Designing a minibinder against a Bilophila glycosyltransferase

The target is a family 2 glycosyltransferase from Bilophila, possibly a single domain of it. The site combines exposed strands, an acidic loop and a largely hydrophobic helix face. All structures and outcomes here reflect a model's prediction of the interface, not laboratory measurement.

Target sequence: MSAMVKVSVIIPVYNVAPYLGECLDSVLQQSLKDIEIVCVDDCSTDNSSFLLKKYAESDIRIRLFYNERNRDLSFTRNRGLKESCGEYVFFLDSDDALYDNEVLKELYIIAEQDDLNWFREGL

Starting binder, 66 residues: MLYKILYSELASKKNLSVTKKLVKVYKENGGDYEVAYAVAKKKGIYKDVPFEEFVFILKVARKLFQ

Each variant is compared with the parent sequence, the best design so far. Changed residues always belong to the binder, and the partners they contact belong to the target.

1. Tyr3 changes to Ile and Phe56 to Tyr. Tyr3 lies in the binder's strand against Leu81 and Gly122, while helical Phe56 rests on Leu116 and Trp118. Predicted binding is essentially unchanged, and the parent stays. Ile3 adds Val89 and Tyr56 hydrogen-bonds to the Leu116 backbone, but binder Ile5 loses Phe91, so gains and losses may cancel.

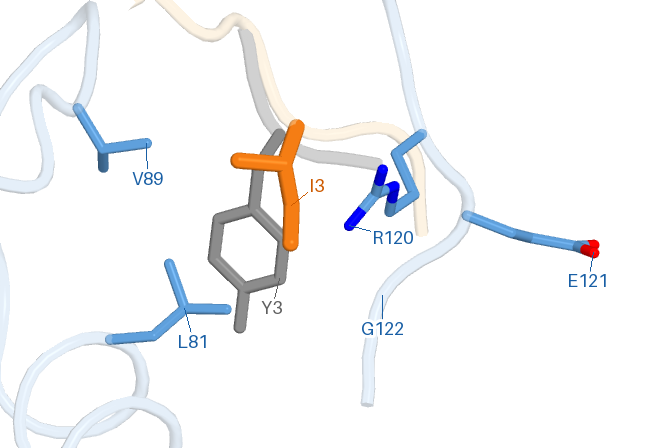
Tyr3 to Ile near target Leu81, Val89 and Gly122, with the old side chain gray, the new one orange and target residues blue. The close-ups each come from a single predicted structure, whose polar contacts are dashed; the text follows the consensus of the predictions, so the two can differ.

2. Ala11 and Ser12, in the binder loop after the strand, both become Tyr. Ala11 touches Phe90 and Val103, and Ser12 hydrogen-bonds to Asp96. The variant is expected to be a weaker binder. Tyr11 reaches Leu107 and Tyr12 spreads over Phe90, Leu92 and Asp93, but binder Leu6 loses Val7 and Phe90. The rings may displace their neighbors.

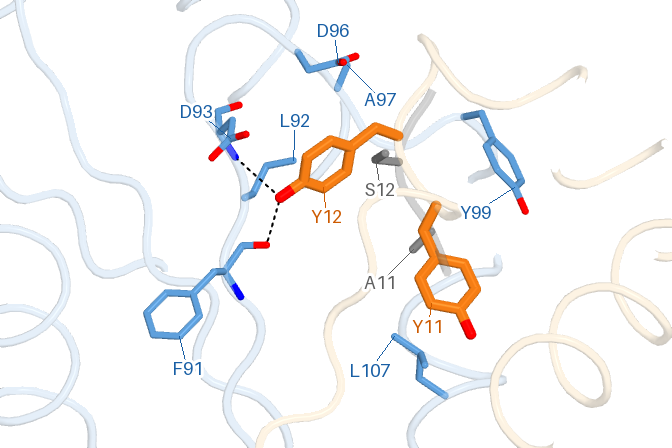
Ala11 and Ser12 to Tyr, with target Leu92, Asp93, Asp96 and Leu107.

3. Ser12, the partner of Asp96, becomes Tyr, and Leu64, a helix residue against Leu107 and Ile110, becomes Trp. By the model, this variant is far less likely to bind. It cannot be placed reliably, so crowding by either ring is only a guess.

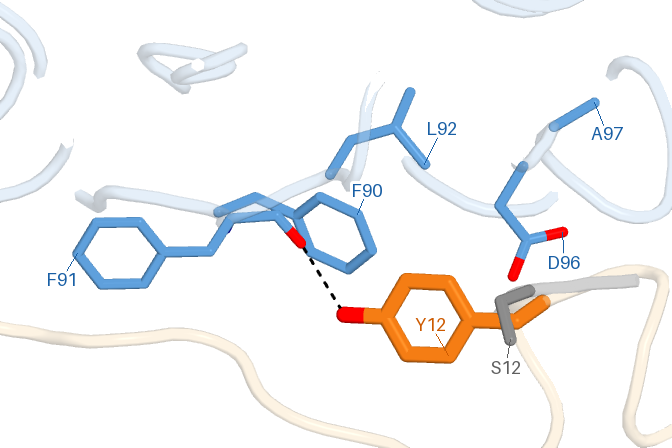
Ser12 to Tyr, with target Phe90, Leu92 and Asp96.

4. Leu6 changes to Ser, Ser8 to Thr, Ala11 to Gln and Leu16 to Lys. Leu6 nestles among Val7, Tyr88, Phe90 and Trp118; Ser8 and Ala11 touch Phe90, and Leu16 meets Tyr99. The set is predicted to weaken binding greatly. No dependable binding geometry emerges, plausibly because polar groups replace several hydrophobic contacts.

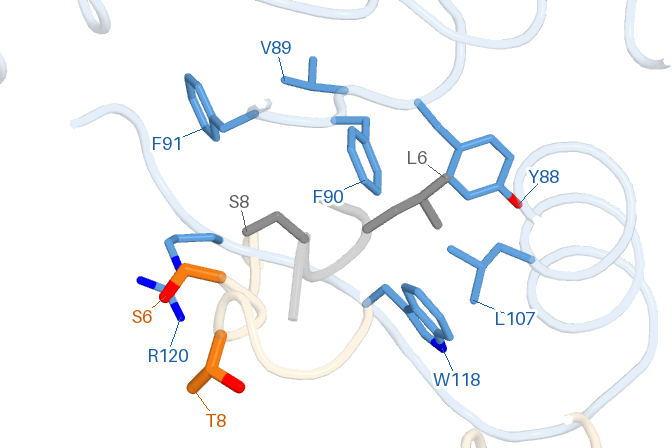
Leu6 to Ser and Ser8 to Thr, laid onto the parent's pose near target Tyr88, Phe90 and Trp118.

5. Leu10, which touches Leu107, becomes Ser. Lys63, which lies along Ile110 and forms a salt bridge with Asp114, becomes Tyr. The variant is predicted to bind more weakly. Ser10 only grazes Tyr99, and Tyr63 gains Trp118 but gives up the bridge. Binder Leu6, Phe56 and Val60 also shed contacts, suggesting a looser fit.

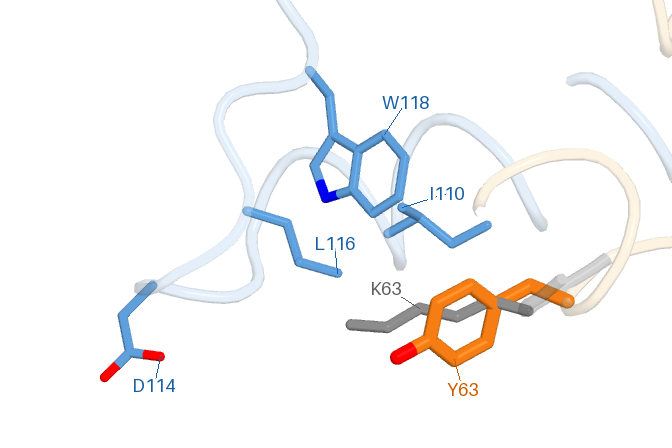
Lys63 to Tyr, with target Ile110, Asp114 and Trp118.

6. Ile5 changes to Tyr and Phe65 to Leu. Ile5 sits in the strand against Phe91 and Arg120, and terminal-helix Phe65 leans on Tyr99. The pair is predicted to strengthen binding and enters the parent sequence. Tyr5 keeps its partners and adds Val89, while Leu65 nearly lets go of Tyr99. Better coverage of the target's strands is a plausible cause, though neither change is tested alone.

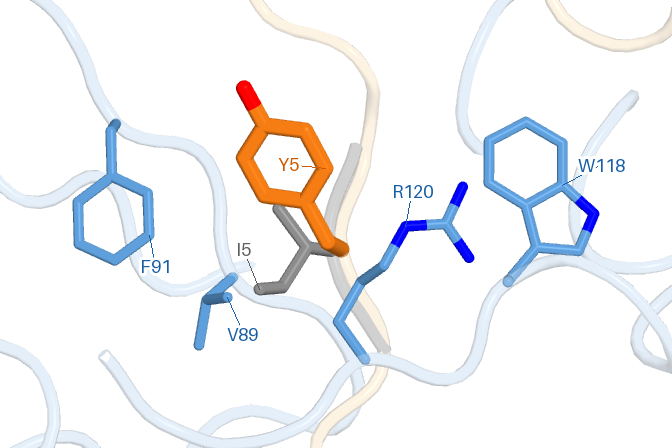
Ile5 to Tyr, with target Val89, Phe91 and Arg120.

7. Leu2 becomes Asn, Leu6 and Lys13 become Met, and Phe56 becomes Tyr. Leu2 touches Glu121, Leu6 fills the pocket by Phe90, Lys13 pairs with Glu22, and Phe56 meets Trp118. A much weaker binder is expected. Met13 loses the salt bridge, Asn2 makes only glancing contact, and both Met6 and Tyr56 leave Trp118. The lost charge pair is one candidate among several.

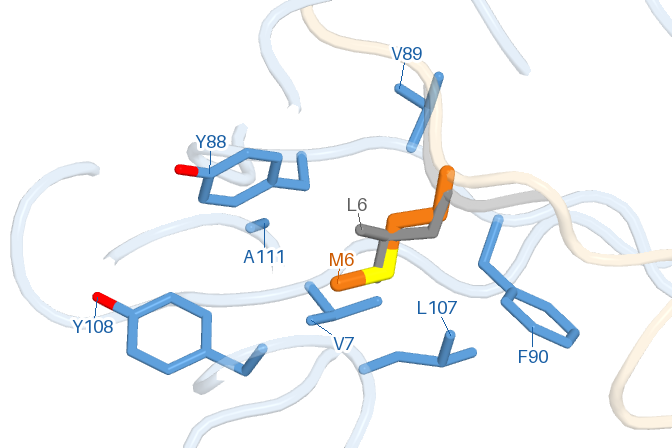
Leu6 to Met, with target Val7, Phe90, Leu107 and Tyr108.

8. Tyr3 changes to Lys and Ala11 to Gly. Tyr3 now spans Leu81, Val89, Phe91 and Arg120 to Gly122, while Ala11 touches Phe90 and Val103. The model finds binding far less likely. Lys3 hydrogen-bonds to Ser84 but loses the backbone bond to Arg120, and Gly11 keeps only its backbone bond to Tyr99. Reduced packing and strand pairing may both contribute.

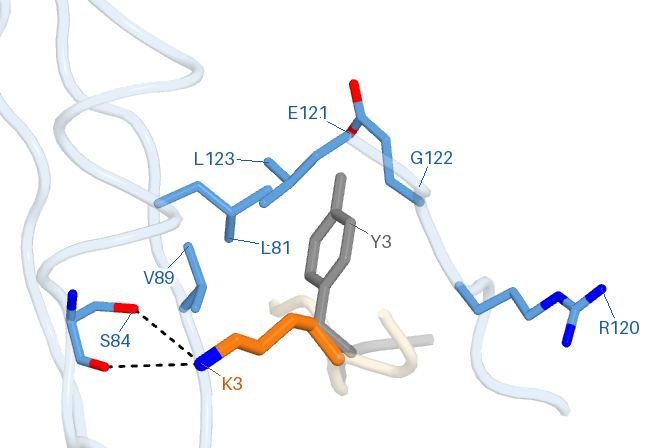
Tyr3 to Lys, with target Leu81, Ser84 and Arg120.

9. Lys4 becomes Asp and Leu65 becomes Tyr. Lys4 pairs with Glu87 and lies across Tyr88 and Phe119; Leu65 just brushes Tyr99. Binding is predicted to weaken sharply. Tyr65 settles against Tyr99, but Asp4 loses Glu87 and Phe119, and binder Tyr3 loses its backbone bond to Arg120. A short acid near Glu87 may unsettle the strand.

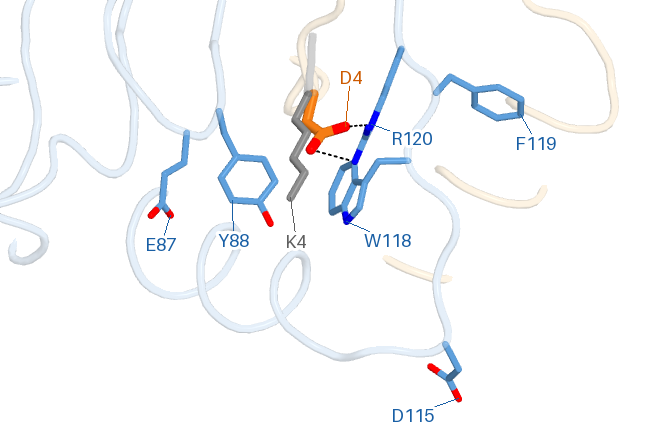
Lys4 to Asp, with target Glu87, Tyr88 and Phe119.

10. Tyr3 to Lys and Ala11 to Gly return, joined by Lys24 to Glu and Phe56 to Lys. The first two start with the same partners as in variant 8, Phe56 touches Trp118, and helical Lys24 has no consistent partner. This variant is predicted to bind more tightly, and all four changes carry forward. Lys3 now bonds to Ser84 while retaining Val89 and the Arg120 backbone bond, and binder Tyr5 reaches Leu81. Glu24, Lys56 or both must account for the reversal from variant 8. Since Glu24 stays off the target and Lys56 only skims it, the effect is probably indirect.

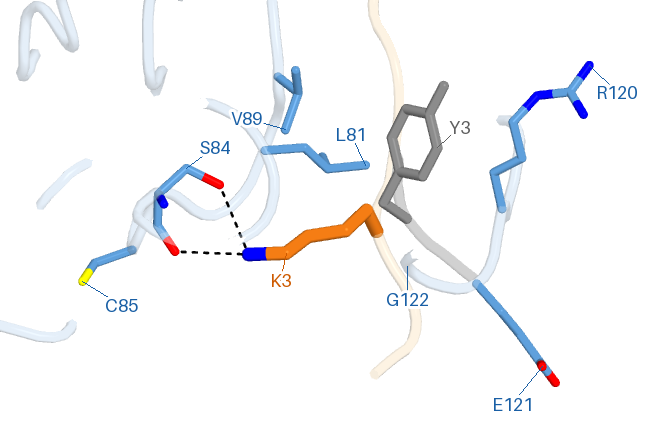
Tyr3 to Lys, with target Leu81, Ser84, Val89 and Arg120.

11. Lys4 changes to Glu, Leu6 to Ile, Ser12 to Thr and Lys14 to Arg. Lys4 touches Tyr88, Leu6 reaches Val7, Ser12 bonds to Asp96, and Lys14 pairs with Asp95. The variant is expected to be a far weaker binder, even though Arg14 bridges to Asp93, Asp95 and Asp96 and Thr12 keeps its bond. Ile6 no longer reaches Val7, and Glu4 again puts an acid near Glu87; either could be costly.

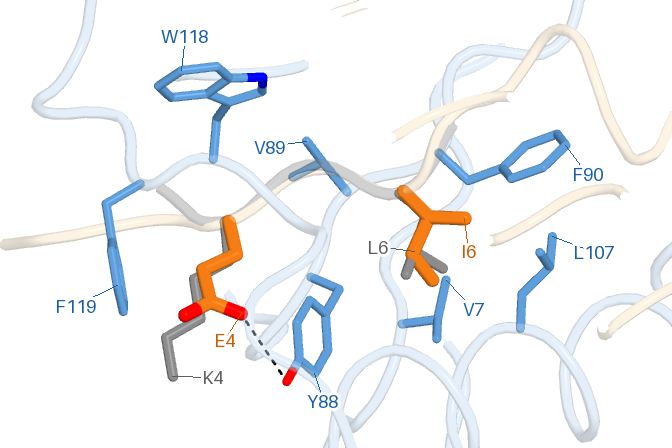
Leu6 to Ile and Lys4 to Glu, with target Val7, Tyr88, Phe90 and Phe119.

12. Met1 becomes Thr, Leu10 becomes Gln, Gly11 becomes Asn and Leu16 becomes His. Met1 and Leu10 make only fleeting contacts, Gly11 bonds to the Tyr99 backbone, and Leu16 rests on Tyr99. Much weaker binding is predicted. His16 keeps Tyr99, but Asn11 trades the backbone bond for contact with Phe90, Val103 and Leu107, likely poor surroundings for a polar amide.

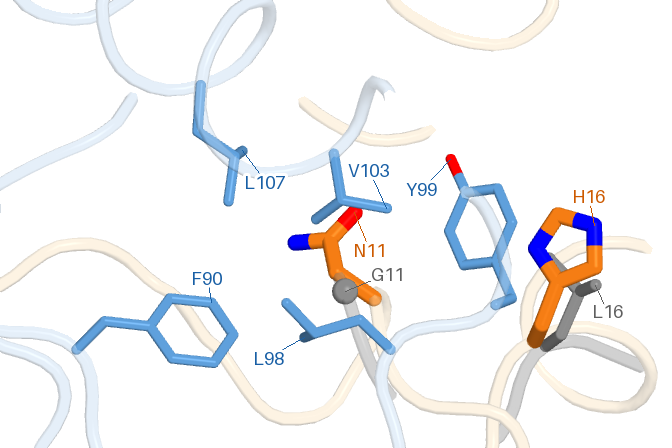
Gly11 to Asn and Leu16 to His, with target Phe90, Tyr99, Val103 and Leu107.

13. Leu2 changes to Ser and Gly44 to Asp. Both sit in loops, Leu2 against Phe119 and Glu121 and Gly44 without a steady partner. The model rates this variant more likely to bind, and it becomes the parent sequence. Ser2 makes little contact and Asp44 no lasting one, but binder Lys3 gains a backbone bond to Gly122 and Tyr5 one to Arg120. Improved strand pairing may outweigh the lost bridge from binder Lys63 to Asp114.

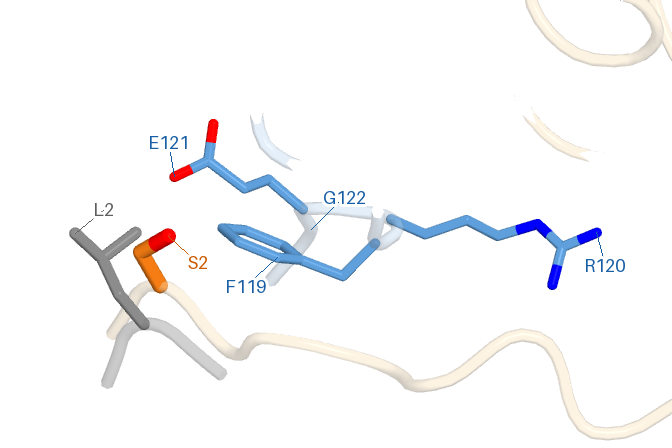
Leu2 to Ser, with target Phe119, Glu121 and Gly122.

14. Lys3 becomes Ile, Lys4 becomes Asp, Lys13 becomes Arg and Leu64 becomes Phe. Lys3 and Lys4 pair with the target's strands, Lys13 holds Glu22, Ala97 and Tyr99, and Leu64 lies on Val103, Glu106 and Leu107. These changes are predicted to weaken binding severely. The binder shifts: Ile3 and Asp4 disengage, Arg13 moves to Ser84 and Glu87, and Phe64 slides toward Asp100. No single cause can be separated.

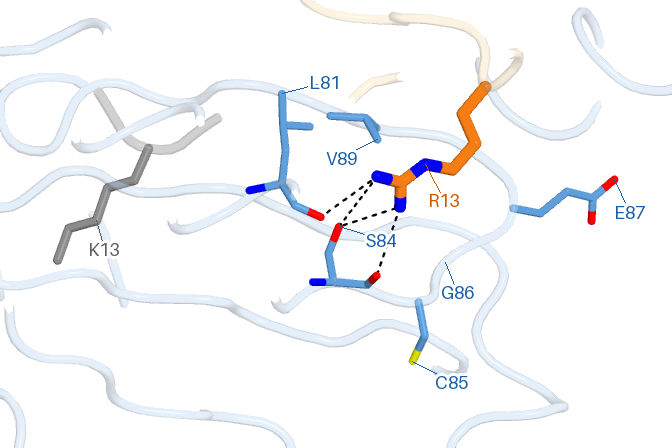
Lys13 to Arg near target Ser84 and Glu87, with the old binder laid onto the new pose.

15. Leu16, against Tyr99, changes to Val, and Leu64, against Val103, Glu106 and Leu107, changes to Trp. A far weaker binder is expected. Val16 keeps Tyr99, and Trp64 adds Tyr99, Ile110 and a hydrogen bond to Glu106. However, binder Lys3 and Tyr5 lose their backbone bonds to Gly122 and Arg120, so extra bulk may pull the strand out of position.

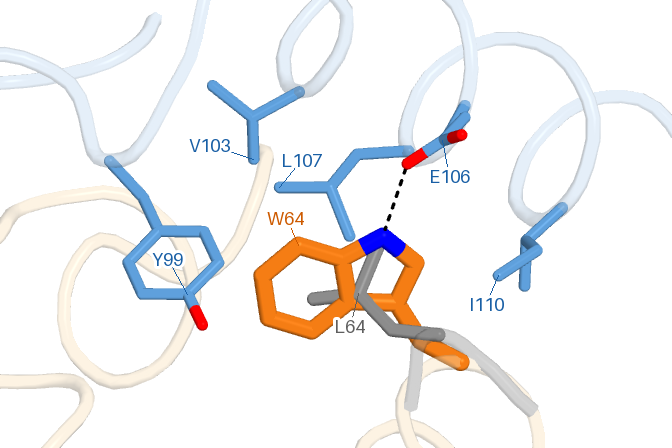
Leu64 to Trp, with target Tyr99, Glu106, Leu107 and Ile110.

16. Leu6 becomes Phe and Glu9 becomes Tyr. In this loop, Leu6 contacts Val7, Tyr88, Phe90 and Leu107, and Glu9 forms a salt bridge with Arg120. The variant is predicted to bind more weakly. Phe6 keeps its partners and adds Tyr108, but Tyr9 finds none, and binder Glu53 also loses its bridge to Arg120. Leaving that arginine without these acids may be the cost.

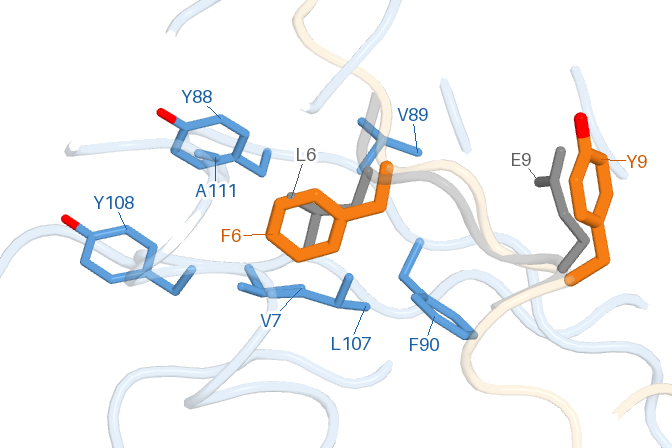
Leu6 to Phe and Glu9 to Tyr, with target Val7, Phe90, Leu107 and Tyr108.

The best design is variant 13, which includes the changes from variants 6 and 10. It has a confidently modelled interface and is predicted to bind far more tightly than the start.

Final binder: MSKKYLYSELGSKKNLSVTKKLVEVYKENGGDYEVAYAVAKKKDIYKDVPFEEFVKILKVARKLLQ

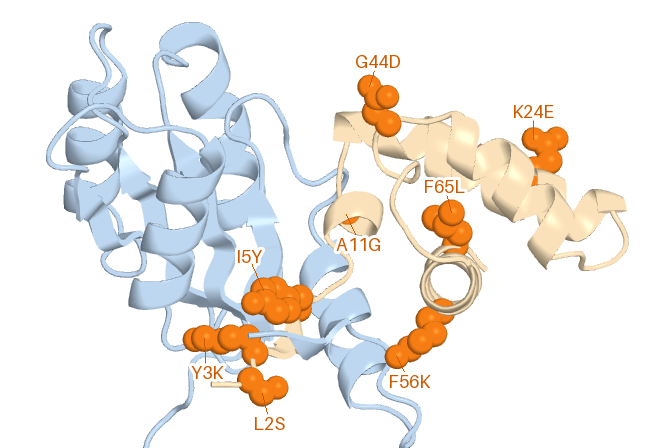
The final complex, with the target pale blue, the binder pale orange and side chains that differ from the start as orange spheres.

The predictions favor a binder strand whose positions 3 to 6 pair with the target backbone at Val89, Arg120 and Gly122. Along it, they favor Lys4 over Tyr88, aromatic Tyr5 across Leu81, Val89 and Phe91, and Leu6 between Val7, Phe90 and Leu107. Lys3 suits target Ser84, but only in the right sequence context. Small binder residues at 11 and 12 preserve the bonds to target Tyr99 and Asp96.

The favored design also matches charges: binder Lys13 and Lys14 meet target Glu22 and Asp95, and binder Glu9 and Glu53 meet Arg120. Binder Leu16 covers Tyr99, while Val60 and Leu64 cover the surface from Val103 to Trp118.

Although every change is tested in combination, the predictions argue against acids at binder position 4, large or polar side chains at 11, aromatics at 12 and 64, and replacing Leu6 or Lys13. Above all, they disfavor extra side-chain contact that comes at the expense of backbone pairing.